Researcher: What makes this site a hard chemical problem for a small helical binder?

Modeller: It mixes surfaces that want different partners. The target is the copper chaperone PCu(A)C, from a family known for delivering copper to cytochrome c oxidase. Its site puts greasy methionines (M78, M81, M100, M105) beside tyrosines, serines, histidines and an arginine, R141, with exposed backbone between them. A binder has to cover the greasy parts without stranding the polar ones. Everything here, poses and binding effects alike, is computed by models, and none of it is an experimental finding.

Researcher: These are the starting sequences.

Target, PCu(A)C: MNKIIAIAILIFTNALYAMDNQQNIQMKDFYIVLLQGANSASGYGVIKNNSSKTDTLMSVSSDNASVMLHQTQIHSGMANMAYHSKFSINANDSLVLKPMSYHLMLTHISKDIRRDTDAIMIKFEFKNSGIMSVKIPILSRHKYD

Starting binder, 82 residues: MDDEDDEELEELLDAVDAQFEAAAAEDRPTEETENQIFFLLRELLELGVPRSRVRRFRRRLLEAGVISNAEALRRAFRELAR

Backbone model:
């Protein structure tokens, strides 16, 4: 095996090993947009499945709000929102939550959150990886002031 | 944005406009309708859609009476469009 091939294999295997040393499910770049006076908020971020098997997001919840996984779609020439009760993430793939696509919809938000809190705790339940609780910052109170 | 992103954005804006037209036709706005409208406005601004385009939707919603709190809508618009 020549040096170029061996170097490429070594680099690739080191990258895979580093990924395997992290959690099976990785939560990245999460934030919540909650505007003053609004009754709802949206959550964005990336859920990466670093494992070798498909895993399924079975539920999302919070003690401080009703939380649902939604998707903004164009249907019959109109923007509509579809509810997803579950979402399967293939091995080494991601669920990307971004504007006008998949997102967390938060409603019935506790008054304590609206006045004094910089973050909301959200629980993500995965079929294989179990429950992950993530403290997600509220960007609208900090970024836009 | 490249040409494909611009065309996709225009299609999205047209679909959002159609949703606002449907909401404006309601006799009495519901909490659900108002929440959906604020959500769509929030997403457009988060995408970086120019304020002039979002202002068109805001004006239509206020004229139709779909948004019950004009000051809250105005504040939300200012906070996101910075």
């Amino acid at each position: 095996m020549n040096k170029i091939i061996a170097i490429a294999i070594l680099i690739f295997t080191n990258a895979l090993y580093a990924m395997d040393n992290q959690q099976n499910i990785q939560m990245k770049d999460f934030y919540i947009v909650l505007l003053q006076g609004a009754n709802s908020a949206s959550g964005y971020g990336v859920i990466k499945n670093n494992s070798s098997k498909t895993d399924t997001l079975m539920s999302v919840s919070s003690d401080n709000a009703s939380v649902m996984l939604h998707q903004t779609q164009i249907h019959s020439g109109m923007a509509n929102m579809a509810y997803h009760s579950k979402f399967s993430i293939n091995a080494n793939d991601s669920l990307v939550l971004k504007p006008m696509s998949y997102h967390l919809m938060l409603t019935h938000i506790s008054k304590d959150i609206r006045r004094d809190t910089d973050a909301i705790m959200i629980k993500f339940e995965f079929k294989n990886s179990g429950i992950m609780s993530v403290k997600i910052p509220i960007l609208s109170r900090h970024k836009y002031d | 944005m490249d040409d494909e992103d611009d065309e996709e954005l225009e299609e999205l804006l047209d679909a959002v406009d159609a949703q606002f037209e449907a909401a404006a036709a309601e006799d009495r706005p519901t909490e659900e309708t108002e929440n959906q409208i604020f959500f769509l406005l929030r997403e457009l601004l988060e995408l970086g859609v120019p304020r002039s385009r979002v202002r068109r939707f805001r004006r239509r919603l206020l004229e139709a009476g779909v948004i019950s709190n004009a000051e809250a809508l105005r504040r939300a618009f200012r906070e996101l469009a910075r």

Modeller: The starting binder has no reliably predicted placement on the target, so its contacts can't be read yet.

Researcher: The first variant carries F to R at position 39, in helix 2, and A to G at position 76, near the C-terminus. Gain, loss or no change?

Modeller: Loss, by prediction. Neither the old nor the new residues have a dependable position against the target, so the contacts give no reason. The start remains the best design so far.

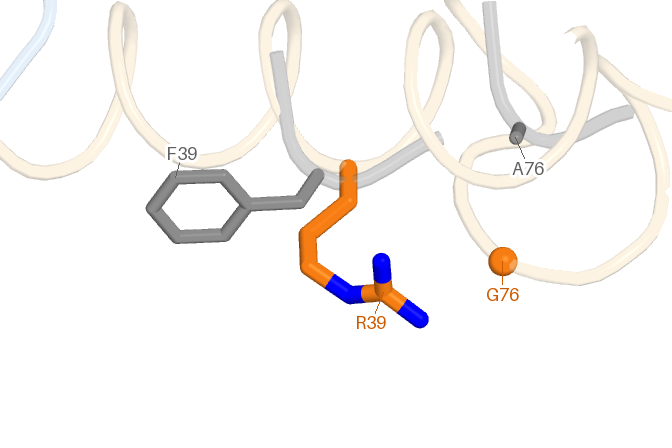
F to R at position 39 and A to G at position 76, with the old side chain gray, the new one orange and target residues blue; no target residue is close enough to be drawn. In every panel, a dashed line is a polar contact in that particular model; a bond that most other predictions lack is treated as absent in the text.

Researcher: Next, from the same start: L to A at position 40 and L to F at position 47, both in helix 2, plus A to S at position 76. Can these be regarded as beneficial for engagement of the target?

Modeller: No, they are predicted to be detrimental. The placement is still uncertain, so the loss can't be traced to any one substitution. The start stands.

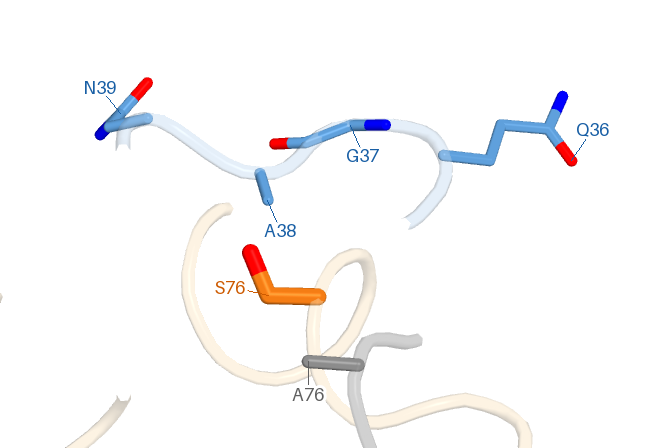
A to S at position 76, with target residues Q36, G37, A38 and N39.

Researcher: Now helix 1: E to Q at position 11, removing a charge, and Q to I at position 19, swapping a polar side chain for a greasy one. How would you describe the impact on binding?

Modeller: Negligible, most likely. The model ranks the variant about level with the start and commits to no pose for either, so nothing is carried forward.

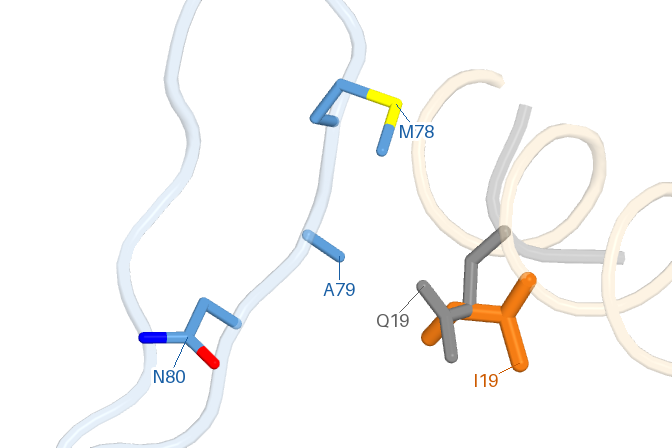
Q to I at position 19, with target residues M78, A79 and N80.

Researcher: E to L at position 31 in helix 2, with R to Y at position 75 and E to I at position 79 near the C-terminus. True or false: the binder no longer binds the target as well as the best design so far?

Modeller: False; it is predicted to bind about as well. Three charged residues become uncharged with no clear effect, and without a trustworthy pose I can't say why. The start is kept.

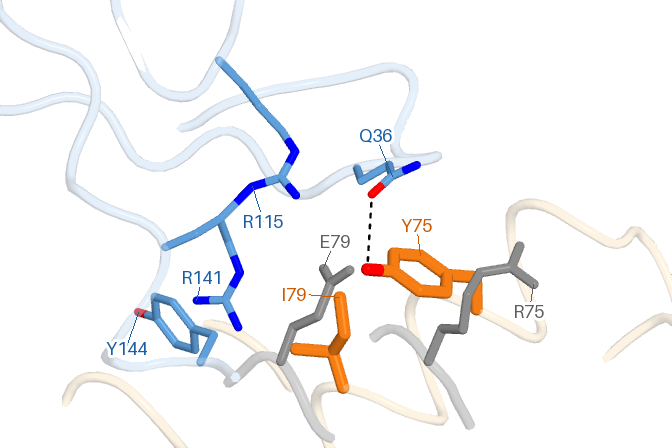
E to I at position 79 and R to Y at position 75, with target residues Q36, R115, R141 and Y144.

Researcher: Two helix 2 substitutions, F to T at position 39 and E to D at position 43, come with A to P at position 76. What do they do to binding?

Modeller: Together they enhance it greatly, in the predictions, and a confident pose appears. T39 rests against the target's M81 and H103. D43 hydrogen-bonds to Y44 and to the backbone of M100, and sits against P99. P76 has no lasting contact. A small residue at 39 and a short acid at 43 probably suit this surface, though the three changes aren't separated. All three are carried forward.

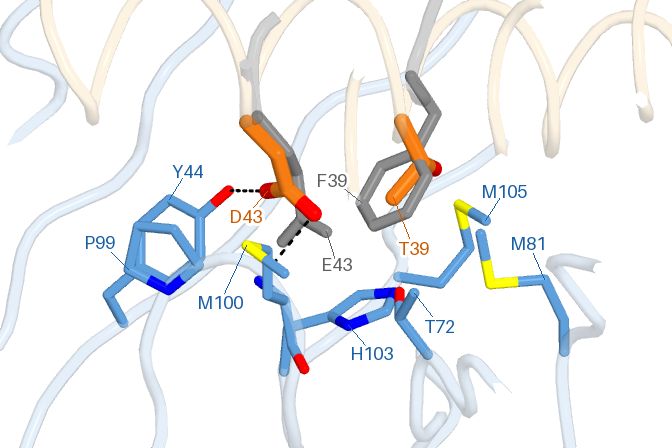
E to D at position 43 and F to T at position 39, with target residues including Y44, M81, P99, M100 and H103.

Researcher: On that new best design, L to F at position 40 and E to A at position 46, both in helix 2. Gain, loss or no change?

Modeller: Loss, and a large one by prediction. In the best design so far, L40 covers the target's A79 and M81, while E46 hydrogen-bonds to Y31 and lies against Y31, V33 and P99. The variant has no dependable pose. Alanine can't replace the acid's hydrogen bond, which may contribute, but F40 could be responsible too. Neither is kept.

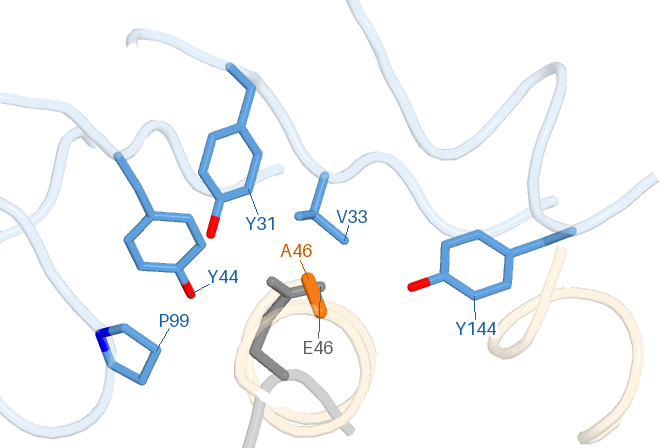
E to A at position 46, with target residues Y31, V33, Y44, P99 and Y144.

Researcher: L to F at position 40 again, this time with E to K at position 79. Is that beneficial for engagement?

Modeller: No, it is predicted to be strongly detrimental. E79 has no steady partner on the target, whereas L40 touches A79 and M81, so the bulkier ring at 40 is the likelier problem. The reversed charge at 79 can't be ruled out. The best design is unchanged.

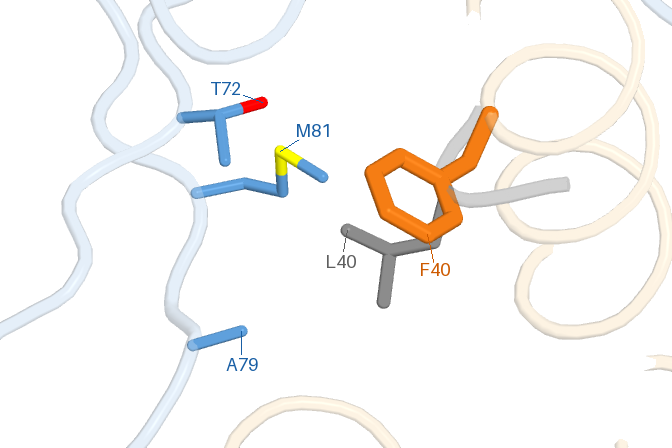
L to F at position 40, with target residues T72, A79 and M81.

Researcher: D to I at position 43, with L to M at position 80 near the C-terminus. How would you describe the impact?

Modeller: Strongly negative, most likely. D43 holds Y44 and the M100 backbone through hydrogen bonds, and isoleucine's side chain can form none. L80 makes no steady contact, so position 43 is the natural suspect, though not an isolated one. D43 and L80 stay.

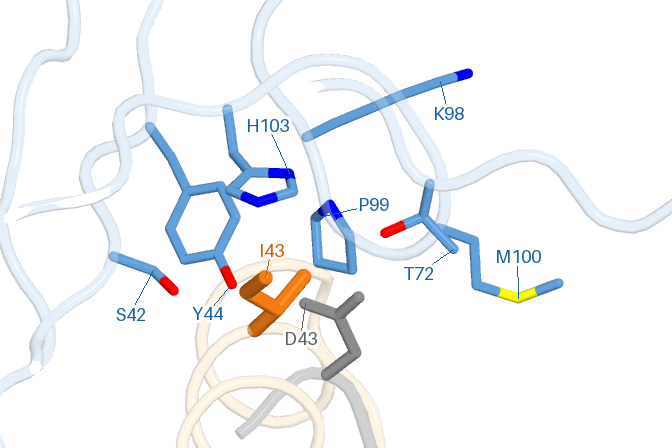
D to I at position 43, with target residues including S42, Y44, P99, M100 and H103.

Researcher: L to G at position 47, at the end of helix 2, with E to Q at position 79 and A to L at position 81. True or false: this variant no longer binds as well as the best design so far?

Modeller: True; it is predicted to bind far less well. L47 covers the target's P99 and M100, and glycine has no side chain to do that. Positions 79 and 81 have no steady contacts to lose, but they changed as well. None of the three is adopted.

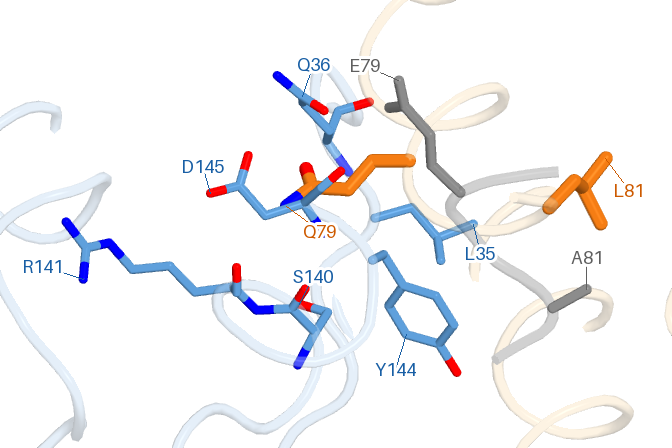
E to Q at position 79 and A to L at position 81, with target residues including L35, Q36, R141, Y144 and D145.

Researcher: What do A to W at position 15 in helix 1, R to T at position 42 in helix 2 and A to M at position 81 do to binding?

Modeller: They impair it severely, by prediction. W15 extends A15's contact with I74 to A79 and M100, but the binder shifts and L40 loses A79. R42 had hydrogen-bonded to S40, through side chain and backbone, and to S42; T42 only touches V33 and Y44. Lost polar contacts and the bulky tryptophan are both plausible causes. M81 on the binder, like A81, finds no steady partner. The best design is retained.

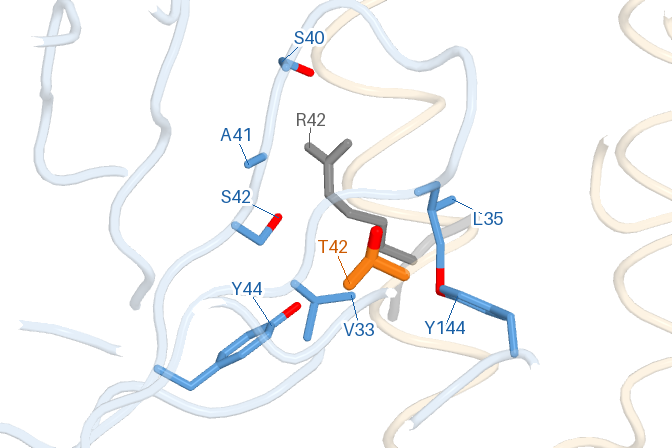
R to T at position 42, with target residues including V33, S40, A41, S42 and Y44.

Researcher: A to L at position 15, E to Y at position 34 and T to Q at position 39. Gain, loss or no change?

Modeller: A large predicted loss, which the contacts don't explain. L15 adds M78, A79 and M100 to I74. Q39 keeps M81 and H103, reaches M105 and hydrogen-bonds to S42 and Y44. Only E34's faint contact with N39 disappears. More contact evidently doesn't guarantee a better prediction. A15, E34 and T39 remain.

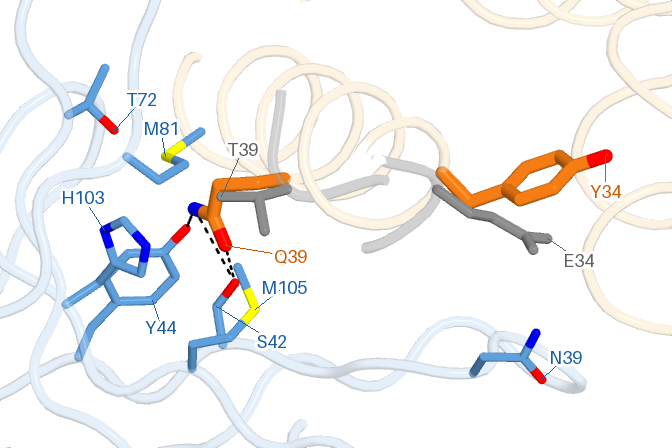
T to Q at position 39 and E to Y at position 34, with target residues including N39, S42, Y44, M81 and H103.

Researcher: A to L at position 18 in helix 1, with L to R at position 47. Beneficial?

Modeller: No, the predictions call it highly detrimental. A18 only grazes the target's G77 and M78, and L47 sits on P99 and M100. A charge at 47 is a poor match for that greasy contact, and the larger residue at 18 may crowd the target. The pair can't be separated, and neither is kept.

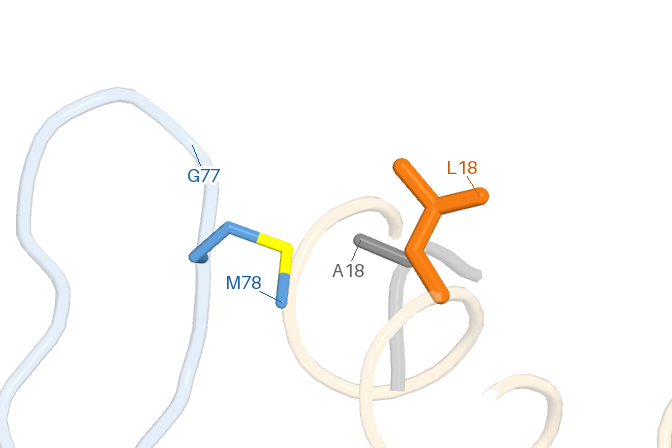
A to L at position 18, with target residues G77 and M78.

Researcher: T to V at position 39 and E to F at position 46. How would you describe the impact?

Modeller: Strongly negative, most likely. Valine is close to threonine in size but lacks its hydroxyl; phenylalanine can't supply E46's hydrogen bond to Y31. Either loss could matter, and the model no longer gives a reliable pose. T39 and E46 stay.

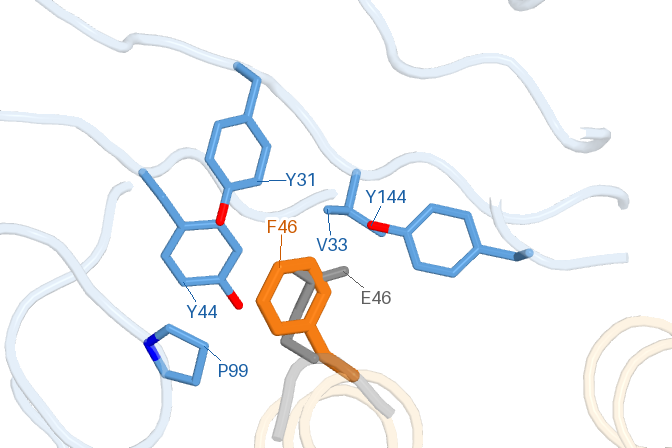
E to F at position 46, with target residues Y31, V33, Y44, P99 and Y144.

Researcher: E to Y at position 8 in helix 1, L to V at position 47 and L to M at position 80. True or false: it binds less well than the best design so far?

Modeller: True, by a plain margin in the predictions. Y8 keeps only a weak touch on M100, where E8 made firmer contact. V47 loses M100 and just reaches P99, probably because valine is shorter than leucine. Position 80 lacks a steady contact either way. The best design holds.

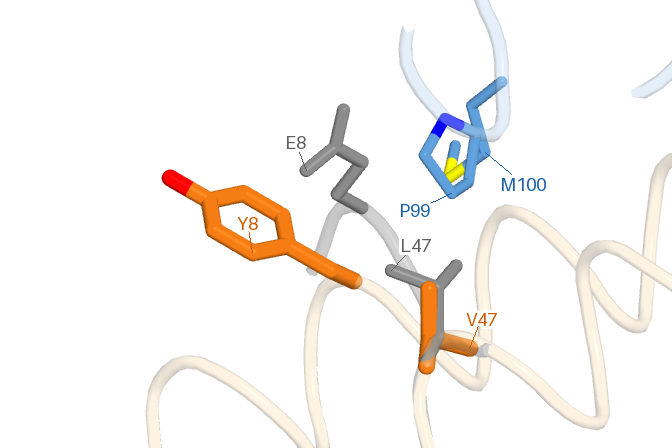
L to V at position 47 and E to Y at position 8, with target residues P99 and M100.

Researcher: Two helix 1 substitutions, L to I at position 12 and A to I at position 18. What do they do?

Modeller: They impair binding badly, according to the model. L12 lies against M100, and A18 brushes G77 and M78. Isoleucine is bulkier than alanine, so crowding at 18 is one possibility, but the reshaped side chain at 12 is another. Both revert.

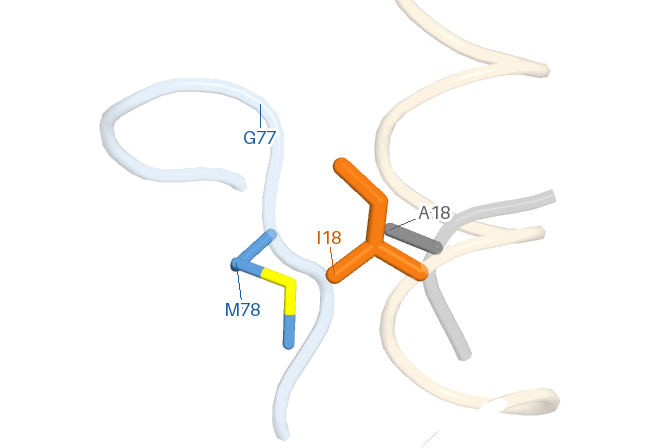
A to I at position 18, with target residues G77 and M78.

Researcher: L to M at position 12 and E to N at position 46. Gain, loss or no change?

Modeller: Loss, again large in the predictions. Asparagine stays polar but is shorter than glutamate and uncharged, which may not satisfy the surface around Y31, V33 and P99. M12 could share the blame. L12 and E46 are retained.

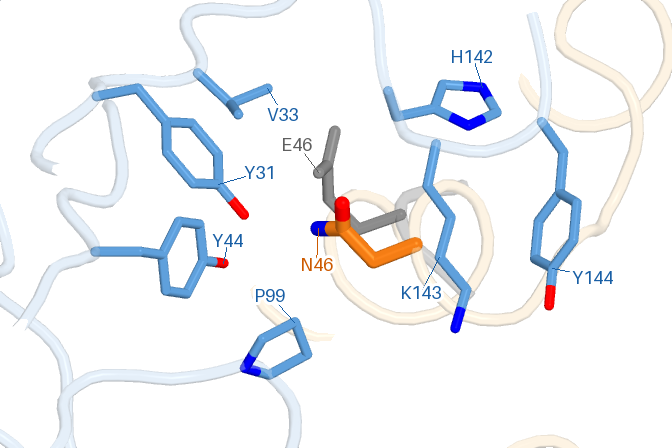
E to N at position 46, with target residues including Y31, V33, Y44, P99 and H142.

Researcher: R to N at position 42 and E to T at position 79. Can that be regarded as beneficial?

Modeller: Yes, it is predicted to be highly beneficial. N42 gives up R42's contacts with L35, A41 and S40, but keeps V33 and S42, hydrogen-bonding to S42 and to the V33 backbone. Its compact amide may suit this polar strand better than a long charged chain. Elsewhere, A15 gains a backbone-to-backbone hydrogen bond with A79, V16 meets M100 and N35 meets S40. T79 has no steady contact, but its share isn't isolated. Both substitutions are carried forward.

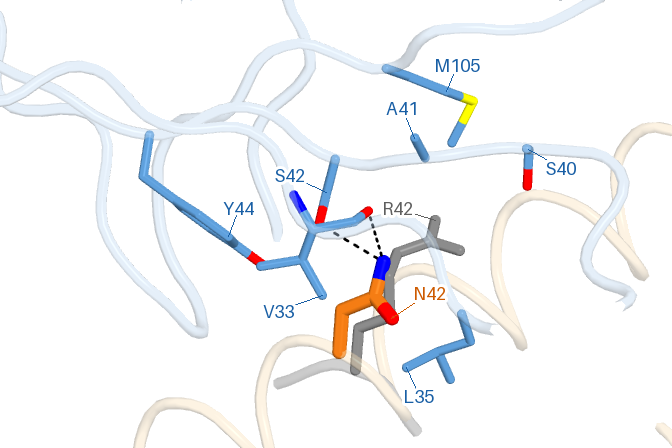
R to N at position 42, with target residues including V33, S40, A41, S42 and Y44.

Researcher: On this updated best design, E to A at position 46 returns, with R to Y at position 58 in helix 3. How would you describe the impact?

Modeller: Negative, most likely, and plainly so. E46 now hydrogen-bonds to Y31 and H142 and forms a salt bridge with R141; A46 keeps only Y44. R58's hydrogen bond to the Q36 backbone also goes, as do N42's to the V33 backbone and A70's backbone pairing with G37. Losing a negative charge opposite R141 is a likely cost, but Y58 may add to it. Neither is adopted.

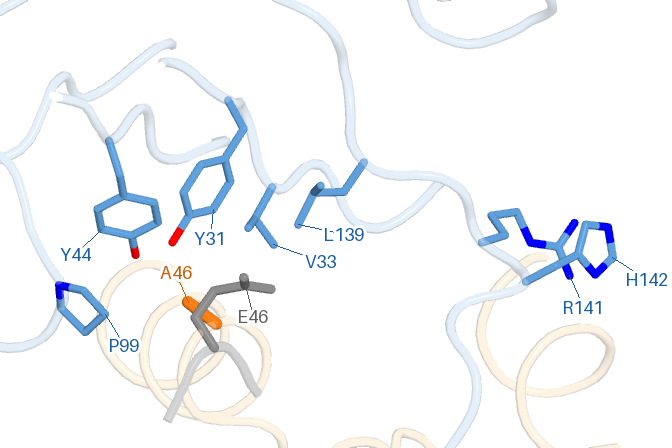
E to A at position 46, with target residues including Y31, Y44, P99, R141 and H142.

Researcher: L to F at position 40 and L to A at position 45, both in helix 2, with R to Y at position 58. True or false: it no longer binds as well as the best design so far?

Modeller: True; it is predicted to bind far less well. F40 trades A79 for M100 while keeping M81. A45 is too small to hold L45's contacts with L35 and H142, and Y58 loses the Q36 backbone. The binder also shifts, so the blame can't be divided. All three revert.

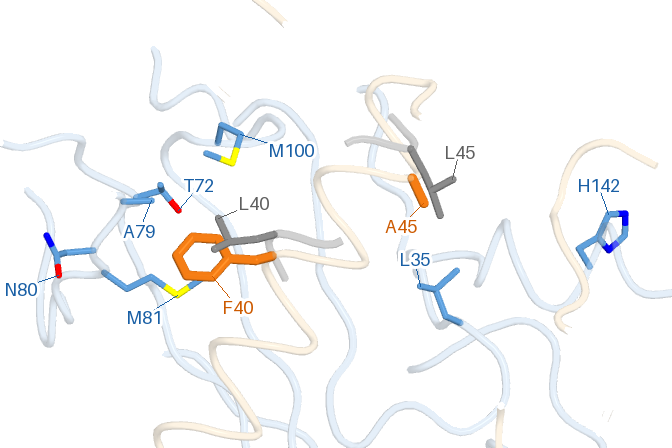
L to F at position 40 and L to A at position 45, with target residues including L35, A79, M81, M100 and H142.

Researcher: Which design stands best overall?

Modeller: The one with N42 and T79 added to T39, D43 and P76. It is predicted to bind far better than the start, with a confident interface.

Best design: MDDEDDEELEELLDAVDAQFEAAAAEDRPTEETENQIFTLLNDLLELGVPRSRVRRFRRRLLEAGVISNAEALRRPFRTLAR

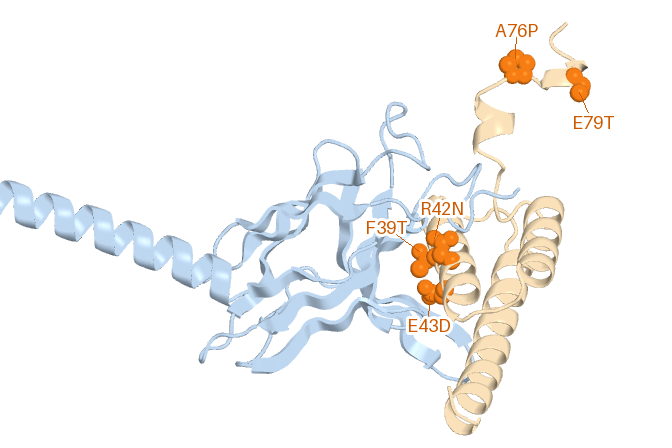
The whole final complex, target pale blue and binder pale orange, with the side chains that differ from the start as orange spheres.

Researcher: What does this target want from a binder, then?

Modeller: The predictions favor a helix 2 that alternates greasy and polar contacts. Leucines at 40, 45 and 47 cover A79 and M81, L35 and H142, and P99 respectively. Every replacement tried there ranks lower, always in company, so avoid phenylalanine at 40 and a shortened, missing or charged side chain at 47.

Between them, the polar positions need precise sizes. Aspartate at 43 serves Y44 and the M100 backbone, and isoleucine there coincides with a large loss. Glutamate at 46 faces Y31, H142 and R141; alanine, phenylalanine and asparagine all accompany losses. Asparagine at 42 appears in the best design, ahead of variants with arginine or threonine. Threonine at 39 is favored over the valine and glutamine variants, though glutamine's extra contacts leave the reason open.

In helix 1, keep leucine at 12 against I74 and M100, and small alanines at 15 and 18, since every larger residue tried there comes with a large predicted loss. In helix 3, arginine at 58 is worth keeping for the Q36 backbone. Positions 76 and 79 show no steady contact in the best design, so what their substitutions contribute remains unclear. Above all, the predictions favor fit over bulk: added contact alone is no sign of a better binder here.